# Side-chain replacements in a minibinder against a DUF3109 family protein

The target was a DUF3109 family protein from Chlorobiaceae, possibly a single domain of it. The site comprised strand residues Val6, Val7, Ser8, Ile9, Leu13 and Leu138, and loop residues Leu2, Lys3, Gly10, Glu11, Phe136 and Gly137 of this sequence: MLKMSVVSIGEVLVDRAVLDARFSCNLDLCHGDCCVEGELGAPIDDREARFLESAVEPLRSMLPERNLRYIRRHGCAEVYQGNLYTKTIDGRECVFVYHENGKALCAVETAWKKGLLDATKPLSCRLFPIRVRKKFGLDYLVYEQHTMCRDARRQGAEQDVRLIDFLEAPLVEKYGHDWYMSLKEFVASI

The starting design was a minibinder of 91 residues: QVIIEPKHWTPELRRTIEKLMKILRKYASDDEFNDFLRLTREANFDGLDALFKRVAPNVAGDPKELEHFLKLRRAFFRYMINVYNRVAAQQ

Here is the predicted structure of the unmutated complex.
Amino acid sequence: MLKMSVVSIGEVLVDRAVLDARFSCNLDLCHGDCCVEGELGAPIDDREARFLESAVEPLRSMLPERNLRYIRRHGCAEVYQGNLYTKTIDGRECVFVYHENGKALCAVETAWKKGLLDATKPLSCRLFPIRVRKKFGLDYLVYEQHTMCRDARRQGAEQDVRLIDFLEAPLVEKYGHDWYMSLKEFVASI
Amino acid sequence: QVIIEPKHWTPELRRTIEKLMKILRKYASDDEFNDFLRLTREANFDGLDALFKRVAPNVAGDPKELEHFLKLRRAFFRYMINVYNRVAAQQ
């Protein structure tokens, strides 16, 4: 059996699972998009980090006191090996997560939807469930499957909506329209 | 196992390999040079990545050549993945 798990679209490596996945959600995902189990949060750039710092004050009434104390003590971003990431609490939750009805939600996104912020959550969070890794010095797109997204996967399969179609906007923002069209042409050819 | 022979190389991959060989002749051991050729034939991407990472510090004394080496590394993997997928599809 041939193990063809990766393709190159321009200067971006794409795992086959990203190309094959069906995924569609009409509502916000009911888990923390910027809350990923691990030691590091979502990767962000300098502009996003400055925005998140400015967002803390507007979010005071929405964030738990524990999160606000953690941000005050540790900041809302951290540097690891020359790269910026959102800060996590105890290596688990993003500092911008709040809970409502037993679900983890992103305060930045919620506030943006309510018109309280001029921008939403970071691009890396908006690409969820696609994660951007590095491999061979190139961006490497992988599909991160979560049990909490089972309904979105089922709906995508029923409606024949590809993950890459569902995430067109953030993919275009990150890699450009020409790159996205190349991705679509490749998928149509297989 | 997919084996990548020189007859499978695209012109782009061939040029990239030739440029990488020049750098490896300057900065890598004879064993590392021969490993590059073998790992390329075997399409051992993890082994190639490890090899390039071991050689990179030796190149770092010349920042301009290091930048060139790293660009060649990215191009090499991009072209090798495309060649690998084509050869694998023929089997």

All structures and binding outcomes described here were computational predictions, and none was measured experimentally.

In the starting model, binder residues Phe45 and Asp49 (helix 3) and Phe77 (helix 4) lay against target Phe136. Also on binder helix 4, Arg74 rested on target Gly137 and Leu138, Arg78 on target Glu11, and Ile81 on target Val7, Leu13 and Phe136. Binder Asn85 touched target Met4 and hydrogen-bonded to the Val6 backbone. Each variant was built on the running best, initially this design.

## 1. N82Q

The N82Q variant's predicted affinity rose above that of the starting design. On binder helix 4, both Asn82 and the longer Gln82 only grazed target Ser8. The gains appeared nearby: binder Arg74 formed a salt bridge with target Glu11, and binder Arg78 gained hydrogen bonds to target Ser8 and Gly10. The replacement may therefore have acted indirectly, by adjusting how the helix sat. N82Q was carried forward.

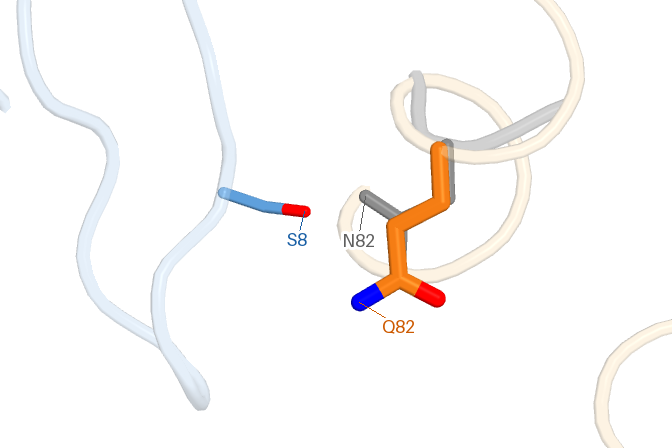
N82Q beside target Ser8, with the old side chain in gray, the new one in orange and target residues in blue. The close-ups each come from a single predicted structure, whose polar contacts are dashed; only those that persist from model to model count as bonds in the text.

## 2. M21K and R78D

In terms of predicted binding, M21K with R78D was a large step backward from the running best. Binder position 21, on helix 1, had no stable target contact with either side chain. Binder Asp78 hydrogen-bonded to target Ser8, but lacked the Gly10 contacts of Arg78 and placed a negative charge close to target Glu11. Binder Ile81 also lost target Val7. Repulsion between the carboxylates was a plausible cause, although this pair alone could not establish it. Neither replacement was kept.

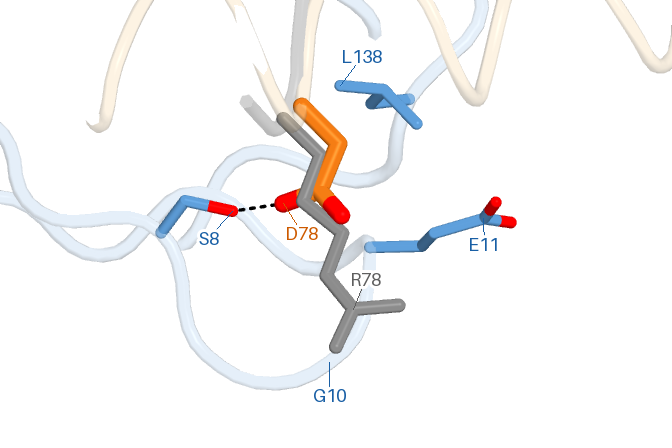
R78D with target Ser8, Gly10, Glu11 and Leu138.

## 3. M21K

Predicted affinity for the target after M21K alone was essentially unchanged. Neither Met21 nor Lys21 of the binder engaged the target steadily. This pointed to R78D as the source of the loss in variant 2. The running best retained Met21.

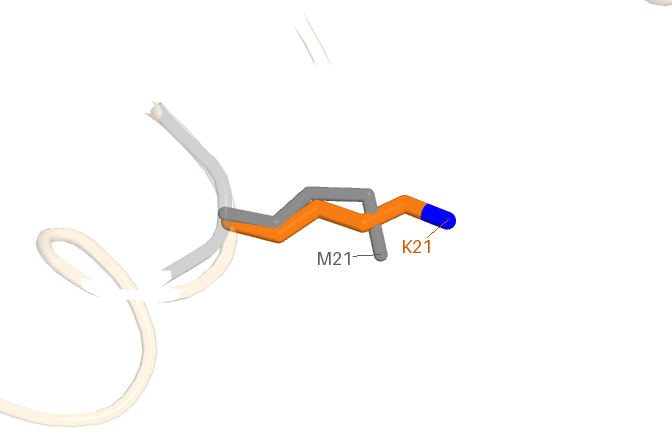
M21K, with no target residue near enough to be drawn.

## 4. F77L

The F77L variant was predicted to bind far less strongly than the running best. Binder Phe77 had lain against target Phe136, whereas with Leu77 the complex could not be modelled reliably. Leucine is hydrophobic but smaller and lacks a flat aromatic face, so it probably fitted this patch poorly. Phe77 was retained.

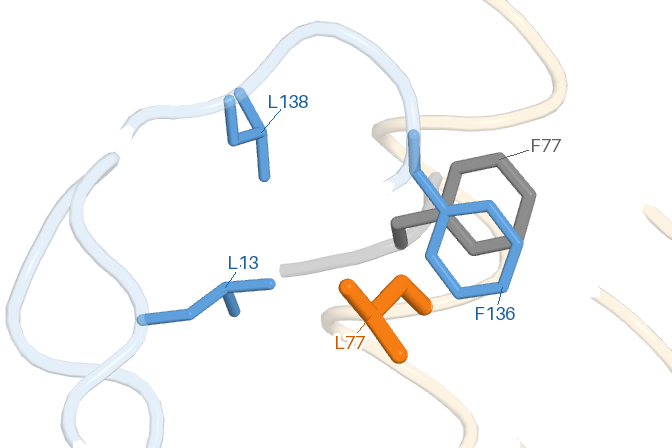
F77L with target Leu13, Phe136 and Leu138.

## 5. R78N and Y84H

For R78N with Y84H, the prediction was better binding. Binder Arg78 had bonded to target Ser8 through backbone and had contacted Gly10. The shorter, neutral Asn78 hydrogen-bonded to Ser8 and to the Glu11 backbone, and lay against Glu11. Binder position 84, also on helix 4, stayed peripheral: tyrosine brushed target Lys3 and Met4, and histidine brushed Leu2 and Lys3.

In addition, binder Ile81 gained contact with target Ser8, and binder Gln82 bonded to the Ser8 backbone. A compact residue at 78 may have let the helix settle against the strand, but the two replacements were not tested separately. Both were carried forward.

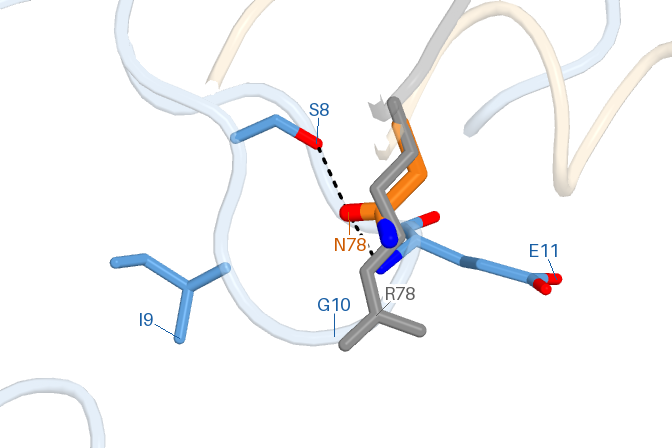
R78N with target Ser8, Ile9, Gly10 and Glu11.

## 6. H68R and N78R

With H68R and N78R, predicted affinity fell below that of the running best. Binder position 68, on helix 4, made no lasting target contact before or after. The restored Arg78 resumed its contacts with target Ser8 and Gly10 in place of those with Glu11, and binder Gln82 lost its bond to the Ser8 backbone. This partial reversal of variant 5 suggested that arginine suited position 78 less well than asparagine, though an effect of H68R was not excluded. Both replacements were discarded.

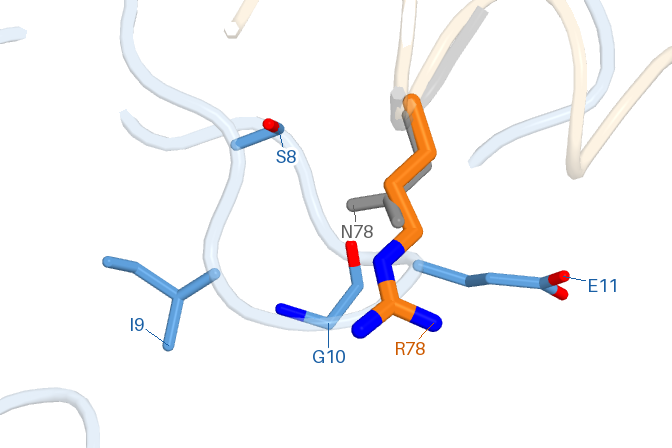
N78R with target Ser8, Ile9, Gly10 and Glu11.

## 7. A75N

In terms of modelled binding, A75N was a major setback. Ala75, on binder helix 4, had lightly touched target Glu11, and Asn75 had no stable contact. Binder Asn78 exchanged its Glu11 contacts for a bond to the target Gly10 backbone, and binder Ile81 lost target Val7. A new hydrogen bond from binder Gln82 to target Ser8 did not compensate. The larger side chain may have disturbed the seating of the helix beside Glu11. Ala75 was retained.

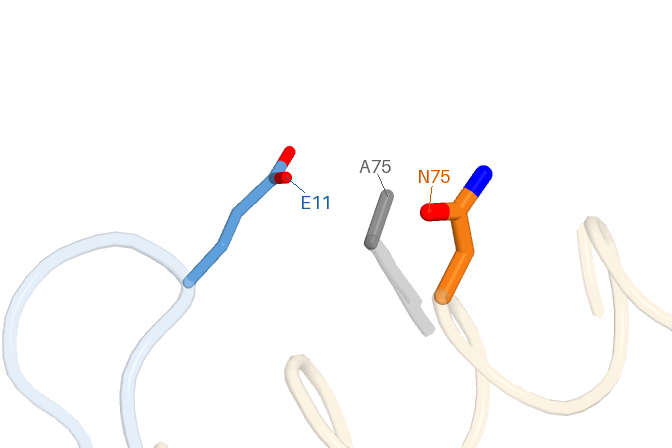
A75N beside target Glu11.

## 8. I81M

Computed affinity for the target after I81M was reduced. Binder Ile81 had contacted target Val7, Ser8, Leu13 and Phe136. Met81 kept Ser8 and Leu13 and reached Val6, but lost Val7 and Phe136. Branched isoleucine apparently filled the space between the strand and the aromatic ring better than flexible, unbranched methionine. Ile81 was retained.

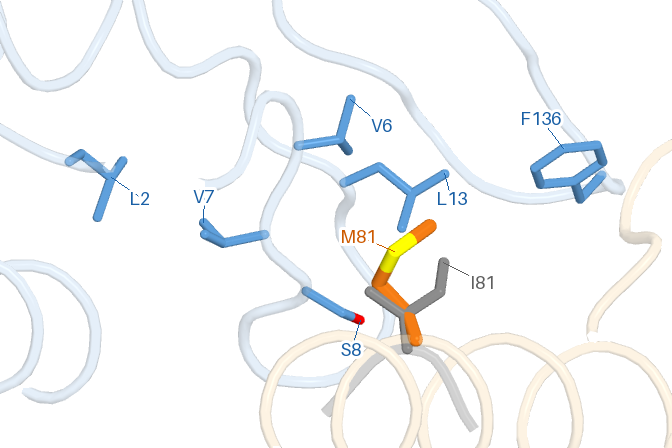
I81M with target Val6, Val7, Ser8, Leu13 and Phe136.

## 9. A75G and N78A

The variant with A75G and N78A was predicted to bind about as strongly as the running best. Binder Gly75 grazed target Glu11, as alanine had. Binder Ala78 still lay against Glu11 and bonded to target Ser8 through backbone, although the bond to the Glu11 backbone was gone. Binder Gln82 switched from the backbone of Ser8 to its side chain. The amide of Asn78 thus seemed dispensable, at least alongside Gly75, and small size may have mattered more. The running best was unchanged.

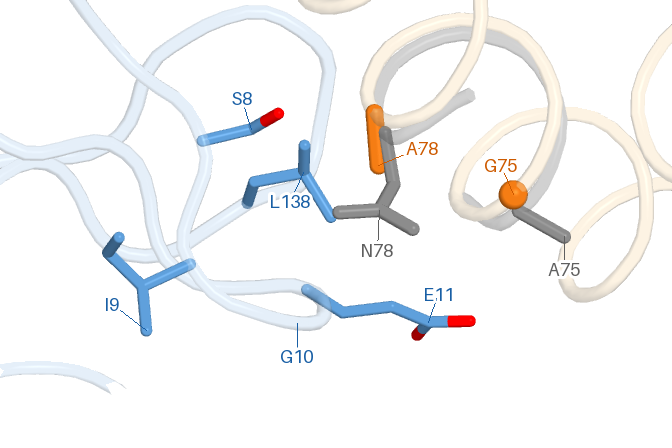
N78A and A75G with target Ser8, Ile9, Gly10, Glu11 and Leu138.

## 10. D49V and H84K

For D49V with H84K, the prediction was much worse binding. Binder Asp49 had rested against target Phe136, and binder His84 had skimmed target Leu2 and Lys3. The variant gave no dependable binding arrangement, so its contacts could not explain the loss. Valine is less suited to helices, and lysine could have been repelled by target Lys3, but neither possibility was isolated. Neither replacement was kept.

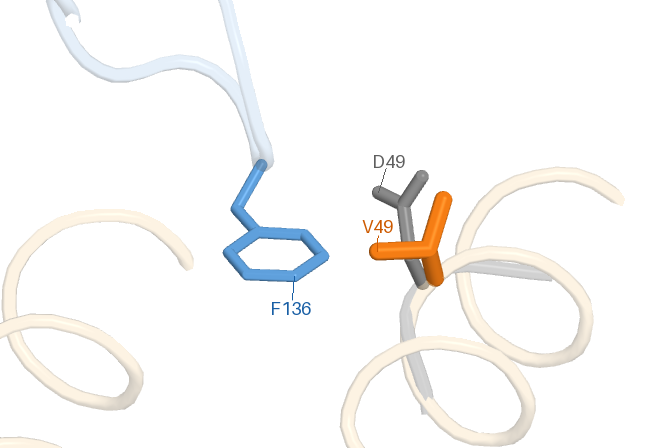
D49V near target Phe136, with the variant superimposed on the earlier design's pose.

## 11. F77W

The F77W variant's predicted affinity sank far below that of the running best. Binder Trp77 still contacted target Phe136, but binder Ile81 no longer did, and binder Asn78 shifted from target Glu11 to Gly10. The bulkier indole probably displaced neighboring contacts. Together with F77L, this suggested a close size requirement that phenylalanine met. Phe77 was retained.

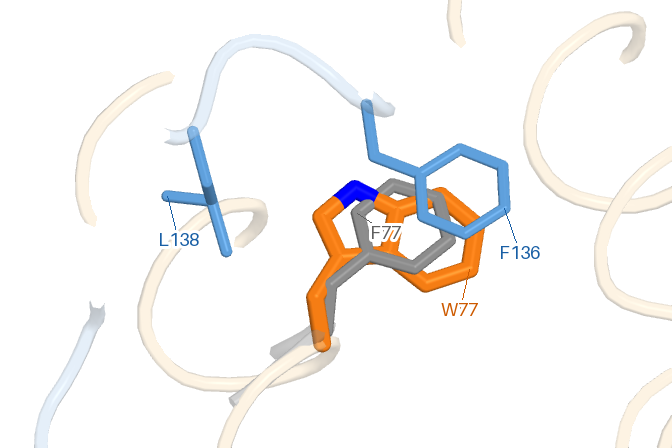
F77W with target Phe136 and Leu138.

## 12. A75P and Q82K

In terms of predicted binding, A75P with Q82K was a large step backward. Binder Pro75 lost the light contact with target Glu11. Binder Lys82 lay against target Ser8 and bonded to the Gly10 backbone, whereas glutamine had bonded to the Ser8 backbone. As with A75N, binder Asn78 moved from Glu11 to Gly10 and binder Ile81 lost target Val7. Proline lacks a backbone amide hydrogen and may have distorted helix 4, although Lys82 could also have contributed. Both replacements were discarded.

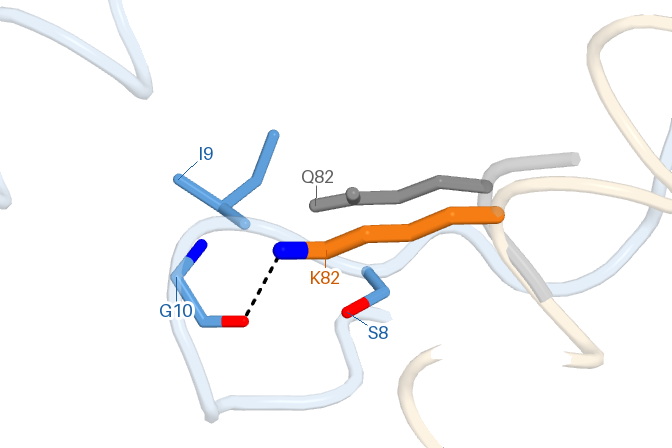
Q82K with target Ser8, Ile9 and Gly10.

## 13. F45L and R74H

Predicted affinity after F45L and R74H was sharply reduced. Binder Phe45 had contacted target Phe136, while binder Arg74 had paired with target Glu11 and lain across Gly137 and Leu138. No reliable complex was obtained for the variant. Leucine removed an aromatic ring, and the shorter, mostly neutral histidine was unlikely to sustain the salt bridge. Either change could have been responsible, and neither was kept.

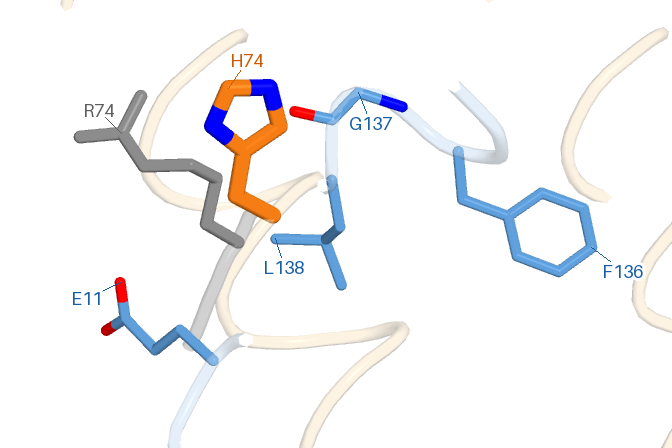
R74H with target Glu11, Phe136, Gly137 and Leu138.

## 14. F45Q and D49E

The variant with F45Q and D49E was predicted to bind far more weakly than the running best. Both original residues on binder helix 3 had touched target Phe136, and the variant's placement on the target was uncertain. Losing the nonpolar ring at 45 seemed the more drastic change, but the longer acid at 49 could not be ruled out. Phe45 and Asp49 were retained.

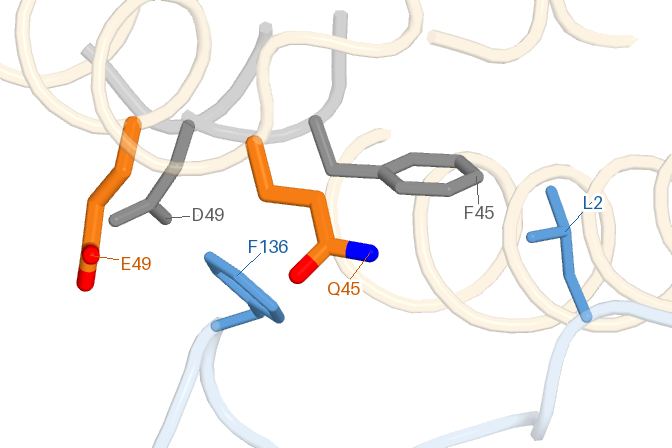
F45Q and D49E with target Leu2 and Phe136.

## 15. N78T and I81H

For N78T with I81H, the prediction was much weaker binding. Binder Asn78 had engaged target Ser8 and Glu11, and binder Ile81 had spanned the patch from target Val7 to Phe136. The variant could not be positioned with confidence. A polar imidazole probably suited that largely hydrophobic patch poorly, though branched Thr78 may have added to the loss. Neither replacement was kept.

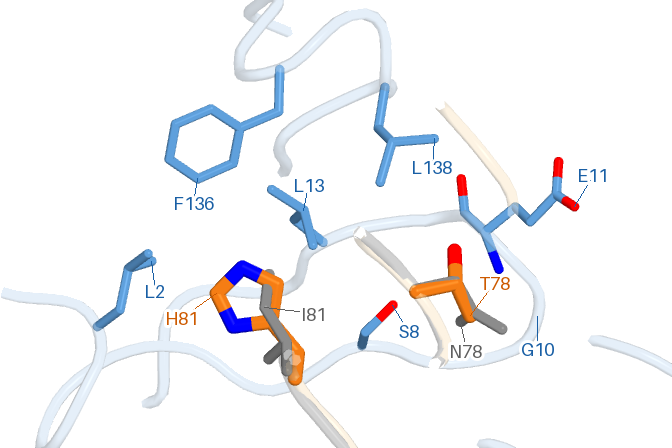
N78T and I81H, superimposed on the earlier design's pose, with target Ser8, Gly10, Glu11, Leu13, Phe136 and Leu138.

## Final design and site preferences

The overall best was variant 5, carrying R78N, N82Q and Y84H. It was predicted to bind far better than the starting design, with a confidently modelled interface. Its sequence was: QVIIEPKHWTPELRRTIEKLMKILRKYASDDEFNDFLRLTREANFDGLDALFKRVAPNVAGDPKELEHFLKLRRAFFNYMIQVHNRVAAQQ

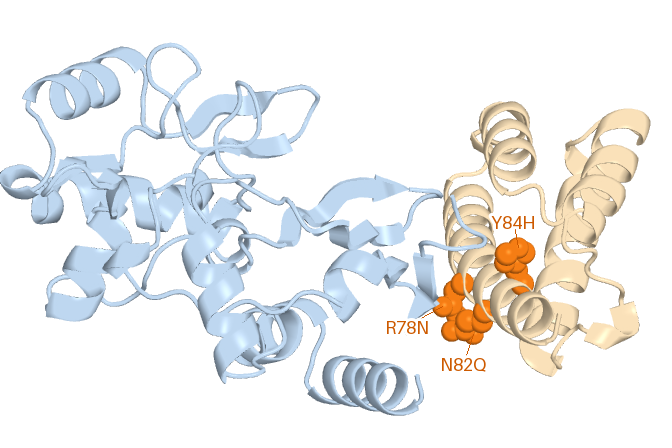
The final complex, with the target in pale blue, the binder in pale orange and side chains differing from the start as orange spheres.

The predictions favored a closely fitted hydrophobic group around target Phe136, with phenylalanine at binder position 77 and isoleucine at 81. Binder Phe45 and Asp49 completed this group, and Arg74 paired with target Glu11, although these residues were only replaced in combinations. Along the target segment from Val6 to Glu11, the predictions favored alanine or glycine at binder position 75, a small neutral residue such as asparagine or alanine at 78, and glutamine at 82, with Asn85 bonding to the Val6 backbone.

They disfavored shrinking or enlarging binder Phe77, replacing Ile81, adding bulk or proline at 75, and placing an acid at 78 beside target Glu11.